Scientist: A tryptophan sits in a largely helical site on our target, a STAS domain-containing protein from an Acidobacteriota bacterium.

The target is: MLRITRTDTNTEQKLILEGRLTRPWTADLASHWKETRCAHPERKFVVDLRGVVRIDSAGESVLALMKADGAEFLARGIRMRHLVRDLEMEAQEKDCSGGRTVGHSISTDEAHK

The starting 82-residue minibinder is: SSLDEAEAALEALIRAQRRRWRRIQRVFRRLLRRNAGGGDGDEATEDIRYAFPIAMLFYMDIIKKLKKKLKKVRKKKKKSNS

Computed backbone of the complex, before any changes:
């Protein structure tokens, strides 16, 4: 189960996530993402992951799109901070004109680049 | 000066939304390619098949609204400059 709480200020909109960021709850996250972004597109968008205790590949993929959207993530603990760093690197990655190599759980930004 | 500032702010905000949307498209393509080796993975791509159209719709709506505001500011500037 995933609990999603919105808190807004004049300068930021925040989604606070608690529990399991896994299928099928990722659909709820996508809906809150849309609602938040439509409300105040000029405000900073923050996603607080400090209460997330489990995440699957579905959750990681939605977060990757949200990071590309410009979300700032708040994370706690070594594993979640590593995930956030990987998502940030993925979002900043430029167009790939070379092939990509896949063979590892975190190998999306590969040896070629 | 306040109309100039409003115009510039709206132009910058629209450019920022377009840049973010292009970045979402790049990340989406990479996620699809990463999962392609998984056999067209109905399950492997299901997660982003939801989220990507949702983002597309909200970007279209956001930019449309900002363009309307920009058009109004430009009309006011033309009137005040004439």
């Amino acid at each position: 189960m995933l609990r999603i709480t919105r808190t807004d200020t004049n300068t930021e909109q925040k989604l606070i996530l608690e529990g399991r960021l896994t299928r099928p709850w990722t659909a709820d996250l996508a809906s809150h993402w849309k609602e938040t972004r439509c409300a105040h597109p000029e405000r900073k968008f923050v996603v607080d992951l400090r209460g997330v205790v489990r995440i699957d590949s579905a959750g990681e993929s939605v977060l990757a799109l949200m990071k590309a959207d410009g979300a700032e993530f708040l994370a706690r603990g070594i594993r979640m901070r590593h995930l956030v760093r990987d998502l940030e690197m993925e979002a900043q990655e430029k167009d790939c004109s070379g092939g990509r190599t896949v063979g590892h759980s975190i190998s999306t930004d590969e040896a070629h680049k | 000066s306040s109309l100039d500032e409003a115009e510039a702010a709206l132009e910058a905000l629209i450019r920022a939304q377009r840049r973010r949307w292009r970045r979402i498209q790049r990340v989406f393509r990479r996620l699809l390619r990463r999962n392609a080796g998984g056999g067209d993975g109905d399950e492997a791509t299901e997660d982003i098949r939801y989220a990507f159209p949702i983002a597309m719709l909200f970007y279209m709506d956001i930019i449309k609204k900002l363009k309307k505001k920009l058009k109004k500011v430009r009309k006011k500037k033309k009137k005040s400059n004439s």

Colleague: That is target Trp33, which the binder's second helix covers while its first helix crosses target Leu65, Ala68 and Asp69. Every structure and outcome here is a computational prediction, not an assay result. Each trial mutates the parent, the best binder so far.

Scientist: Binder Ala51 grazes target Ala30, Trp33, Val62 and Leu65. Does A51Y give better predicted affinity than the parent has?

Colleague: Yes, better, so it is kept. Tyr51 packs against target Thr26, Ala30 and Val62 and hydrogen-bonds to Thr26. The ring probably fills space that alanine leaves empty.

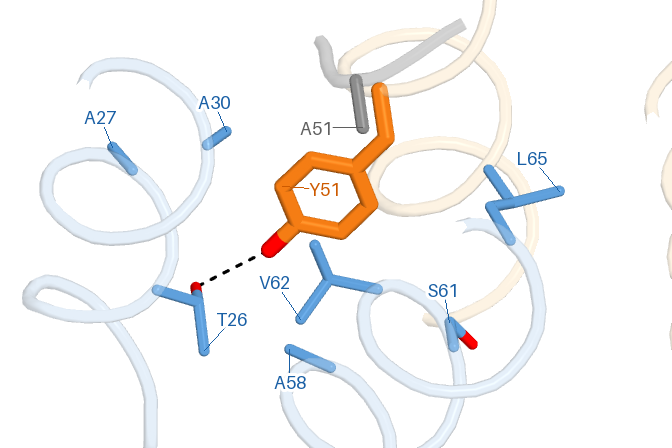
A51Y near target Thr26, Ala30 and Val62, with the old side chain gray, the new one orange and target residues blue. These views use one predicted model apiece and draw its polar contacts as dashes; the text counts only contacts that most of the models share.

Scientist: Binder Arg30 hydrogen-bonds to the backbone of target Glu90 and Glu93, Leu31 brushes target Ala64, Tyr59 hydrogen-bonds to target Arg37 and Asp69, and Ile62 rests on target Pro41. Is the target modelled as less tightly bound after R30L, L31V, Y59F and I62Q?

Colleague: Yes, far less tightly, and no reliable pose emerges. Leucine and phenylalanine cannot make those hydrogen bonds, which may matter, but no mutation is isolated.

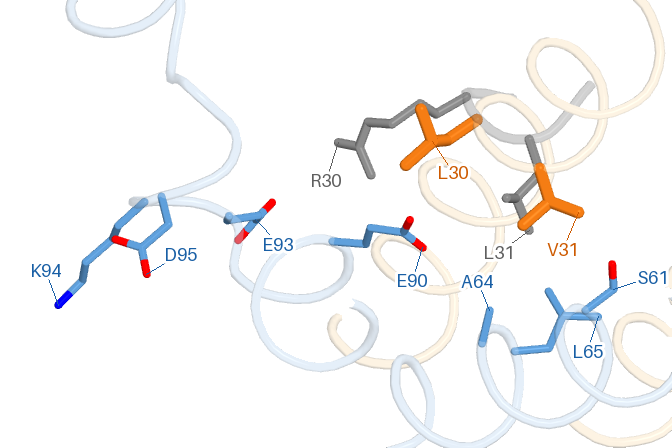
R30L and L31V near target Leu65, Glu90 and Glu93.

Scientist: Binder Phe58 lies against target Trp33, Lys34 and Arg37. How does F58W change predicted binding?

Colleague: It erodes it severely. Trp58 loses target Arg37, and binder Ala55 comes off target Trp33. The larger ring probably crowds this patch.

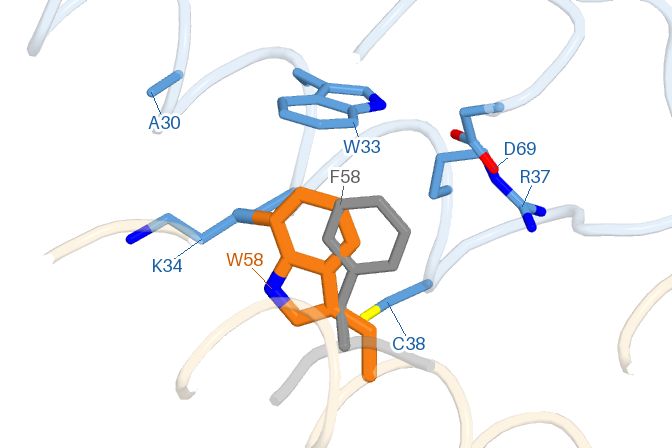
F58W near target Trp33, Lys34 and Arg37.

Scientist: Binder Ala44 just reaches target Arg23. Does A44S improve computed affinity?

Colleague: No, it is about equal, and the parent stays. Ser44 only skims target Ser57 and Ser61, so its hydroxyl apparently adds little.

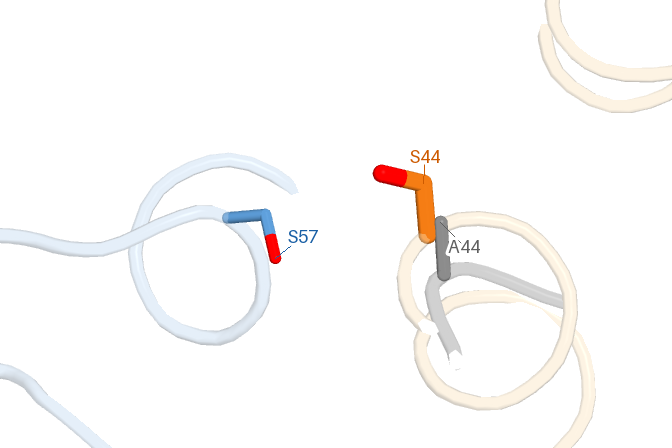
A44S near target Ser57.

Scientist: Binder Arg23 and Val27 touch target Ala68, Asp47 forms a salt bridge with target Arg23, and Ile48 meets target Ser61. Should we expect looser binding from R23I, V27W, D47E and I48H?

Colleague: Yes, much looser. Glu47 keeps the bridge and His48 hydrogen-bonds to target Ser61, but Ile23 loses arginine's hydrogen bond to the target Ala68 backbone, and Trp27 leaves that alanine. Either loss could contribute.

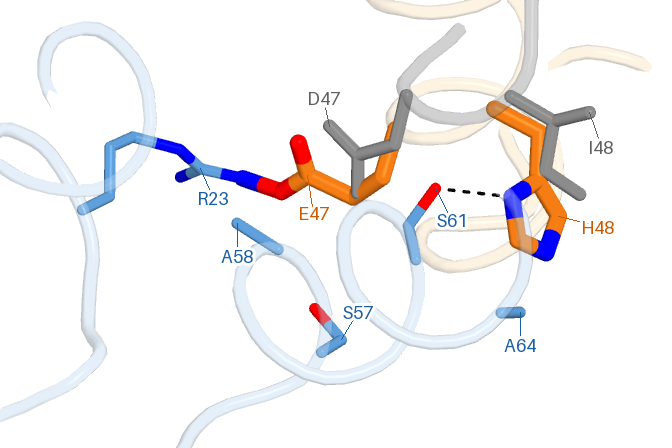
D47E and I48H near target Arg23, Ser57 and Ser61.

Scientist: Binder Ala55 sits on target Trp33. What does A55M do to modelled binding?

Colleague: It weakens it greatly. Met55 also reaches target Leu65, but binder Phe58 loses target Trp33 and binder Arg20 loses its salt bridge to target Asp69. The longer side chain may wedge the surfaces apart.

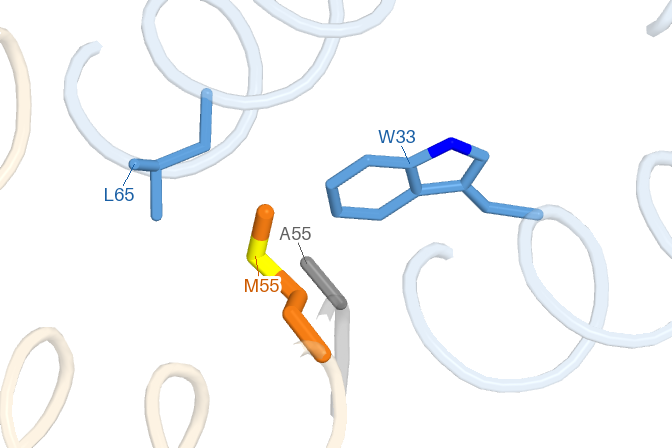
A55M near target Trp33 and Leu65.

Scientist: Binder Val27 packs against target Ala68. Does V27Y raise predicted affinity?

Colleague: No, it lowers it. Tyr27 contacts target Ala64 and Leu65 and hydrogen-bonds to Glu90, yet gives up Ala68, as tryptophan does. A compact side chain seems to fit better.

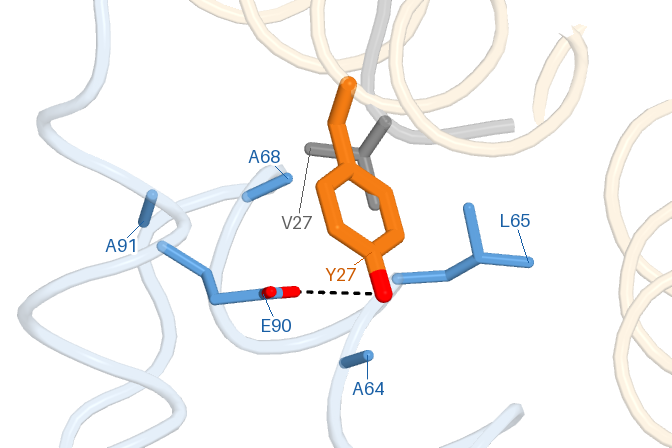
V27Y near target Ala64, Leu65, Ala68 and Glu90.

Scientist: Binder Arg20 pairs with target Asp69 but lies near the like-charged target Arg37. Binder Ile24 covers target Ala68 and Asp69, and binder Asn35 has no steady partner. Do R20N, I24V and N35A loosen the computed binding?

Colleague: No, they tighten it, and all carry forward. Asn20 gives up the salt bridge but still hydrogen-bonds to the target Asp69 backbone. Val24 keeps isoleucine's partners, and Ala35 stays free. Relief of charge repulsion may help, though the credit can't be divided.

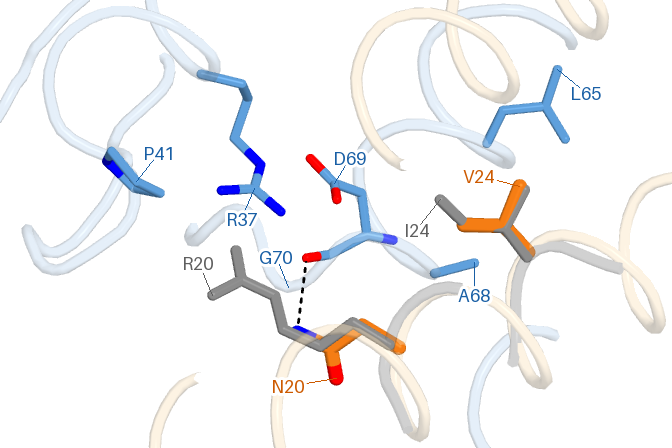
R20N and I24V near target Arg37, Ala68 and Asp69.

Scientist: Binder Ile54 leans on target Lys34. What is the predicted effect of I54F?

Colleague: It erodes binding. Phe54 adds target Ala30, but binder Tyr51, Ala55 and Tyr59 lose packing on target Thr26, Trp33 and Asp69, respectively. The ring likely unsettles its helix's fit.

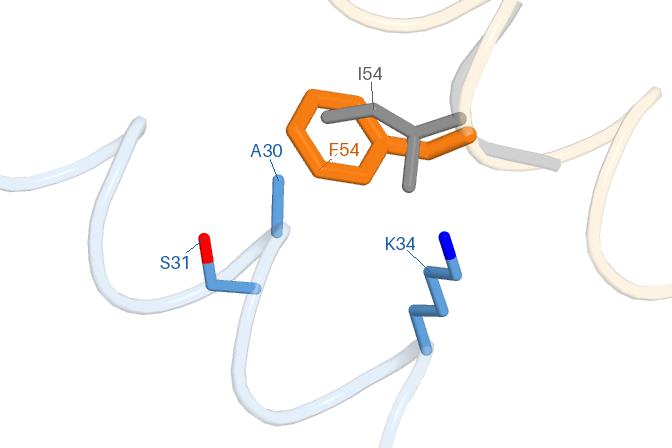
I54F near target Ala30 and Lys34.

Scientist: Binder Arg23 and Arg30 hydrogen-bond to the target backbone, Leu31 touches target Ser61, Ala64 and Leu65, and Phe58 covers target Trp33. Do R23E, R30L, L31A and F58S give better modelled affinity?

Colleague: No, far poorer, with no dependable placement of the binder. Together they shrink hydrophobic side chains and remove positive charge facing an acidic region, any of which could hurt.

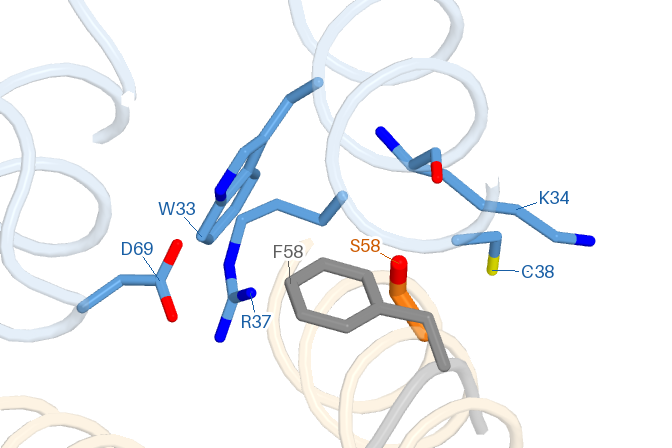
F58S, laid onto the parent's pose, near target Trp33, Lys34 and Arg37.

Scientist: Binder Leu13 meets target Glu42, Ala55 meets target Trp33, and Asp61 grazes target Cys38. Is the target predicted to be held less tightly after L13Y, A55M and D61Y?

Colleague: Yes, much less. Tyr13 hydrogen-bonds to the backbone of target Pro41 and Glu42, Met55 stays on target Trp33, and Tyr61 finds no lasting partner. A55M is suspect, since it also hurts alone.

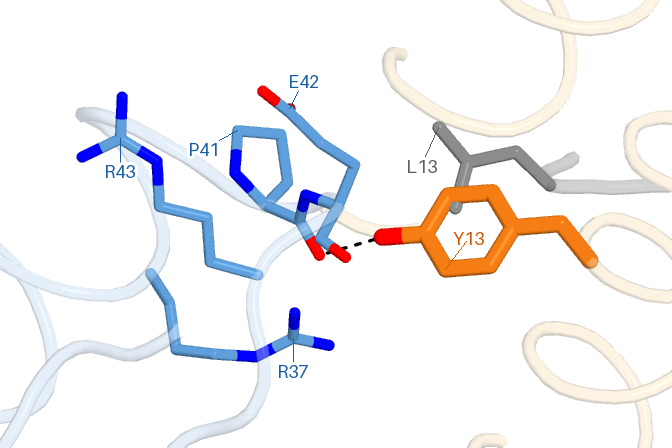
L13Y near target Pro41 and Glu42.

Scientist: Binder Gln17 hydrogen-bonds to target Arg37, Phe28 brushes target Leu65, Phe58 spans target Trp33, Lys34, Arg37 and Asp69, and Lys65 has no steady contact. How do Q17T, F28T, F58M and K65Q change computed binding?

Colleague: They boost it, making a new parent. Thr17 loses the hydrogen bond, and Thr28 still brushes target Leu65. Met58 trades target Asp69 for Cys38, whose backbone now hydrogen-bonds to binder Gln65. Flexible methionine and that new bond may both help, but neither is tested alone.

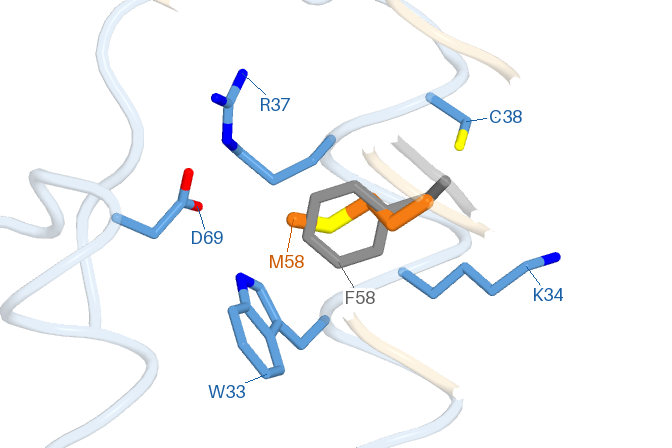
F58M near target Trp33, Lys34, Arg37 and Cys38.

Scientist: Binder Arg23 and Val24 contact target Ala68, Ile62 lies on target Arg37, Cys38 and Pro41, and Leu66 skims that proline. Do R23L, V24I, I62V and L66I improve expected affinity?

Colleague: No, it is far poorer, and the pose becomes uncertain. The other swaps are conservative, so I suspect the loss of binder Arg23's hydrogen bond, without proof.

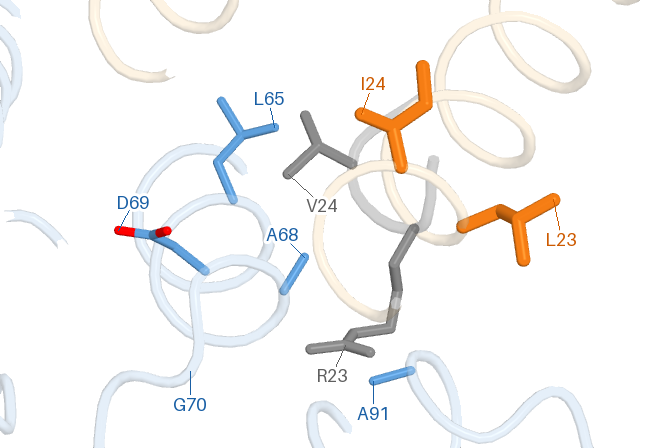
R23L and V24I near target Ala68, Asp69 and Ala91.

Scientist: Binder Arg26 hydrogen-bonds to the target Glu93 backbone. Does R26E loosen predicted binding?

Colleague: No, it is about as tight, and the parent is unchanged. Glu26 makes no stable contact, so that bond appears dispensable.

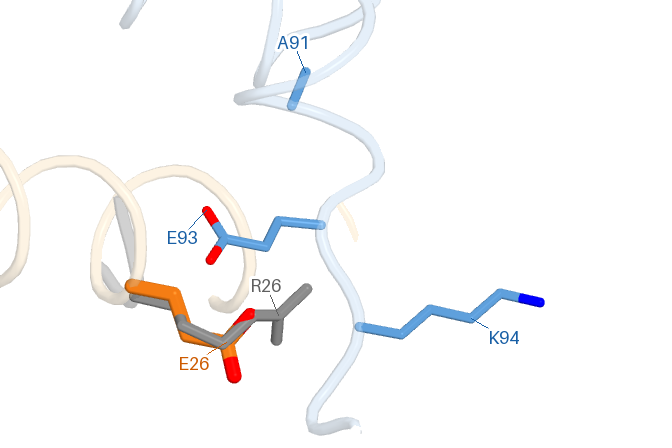
R26E near target Ala91, Glu93 and Lys94.

Scientist: Binder Val27 touches target Ala64, Leu65, Ala68 and Glu90, Tyr59 hydrogen-bonds to target Asp69, and Ile62 contacts target Arg37, Cys38 and Pro41. What do V27L, Y59K and I62W do to modelled binding?

Colleague: They erode it badly. Leu27 loses target Ala68, as does binder Arg23's hydrogen bond. Lys59 bridges to target Asp69 but sits near the positive target Arg37. Trp62 hydrogen-bonds to that arginine's backbone but leaves target Cys38. Crowding and repulsion are both plausible.

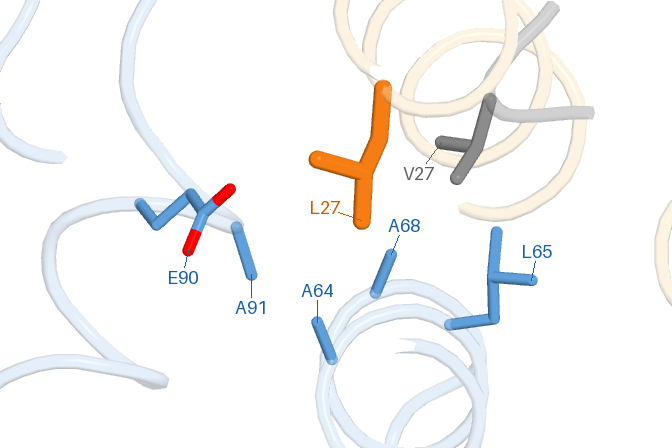
V27L near target Ala64, Leu65, Ala68 and Glu90.

Scientist: Binder Leu13 touches target Glu42, Arg23 bonds to target Ala68, Arg30 forms a salt bridge with target Glu90, and Met58 covers target Trp33. Do L13I, R23A, R30Y and M58L give better predicted affinity?

Colleague: No, far poorer, and no trustworthy complex forms. Losing both arginines may explain it, though the other mutations could contribute.

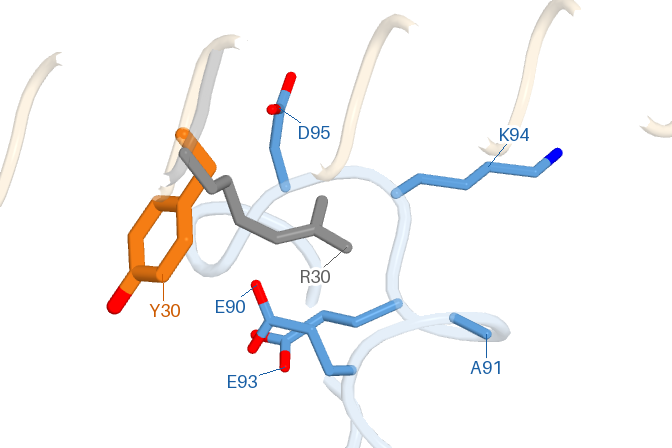
R30Y, laid onto the parent's pose, near target Glu90 and Glu93.

Scientist: Which design is best overall?

Colleague: The one combining Q17T, R20N, I24V, F28T, N35A, A51Y, F58M and K65Q. It is predicted to bind far better than the start, with a confidently modelled interface.

Its sequence is: SSLDEAEAALEALIRATRRNWRRVQRVTRRLLRRAAGGGDGDEATEDIRYYFPIAMLMYMDIIKQLKKKLKKVRKKKKKSNS

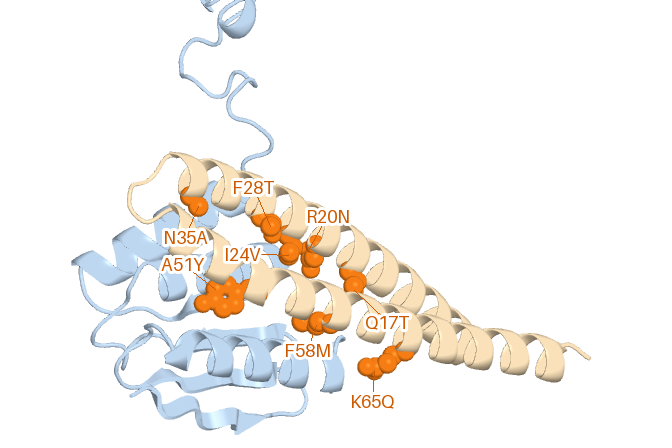
The final complex, with the target pale blue, the binder pale orange and side chains that differ from the start as orange spheres.

Scientist: So what does this target want from a binder?

Colleague: On the binder's second helix, the predictions favor Tyr51 against target Thr26, Ala30 and Val62, with small Ala55 on target Trp33 and Ile54 on target Lys34. Binder Met58, Ile62 and Gln65 gather around target Cys38, while binder Asp47 and Tyr59 supply polar partners for target Arg23 and Asp69.

On the first helix, they favor compact Val27 against target Ala68, with neutral Asn20 and Val24 by target Asp69, although those last choices are tested only together. Binder Arg23 and Arg30, which hydrogen-bond to the target backbone at Ala68, Glu90 and Glu93, look worth keeping: every variant replacing either fares far worse, though always alongside other mutations.

Binder positions 26 and 44 tolerate the swaps tried. The predictions argue against extra bulk at binder positions 27, 54 and 55, and against tryptophan at 58, where new contacts or larger side chains come at the cost of existing packing.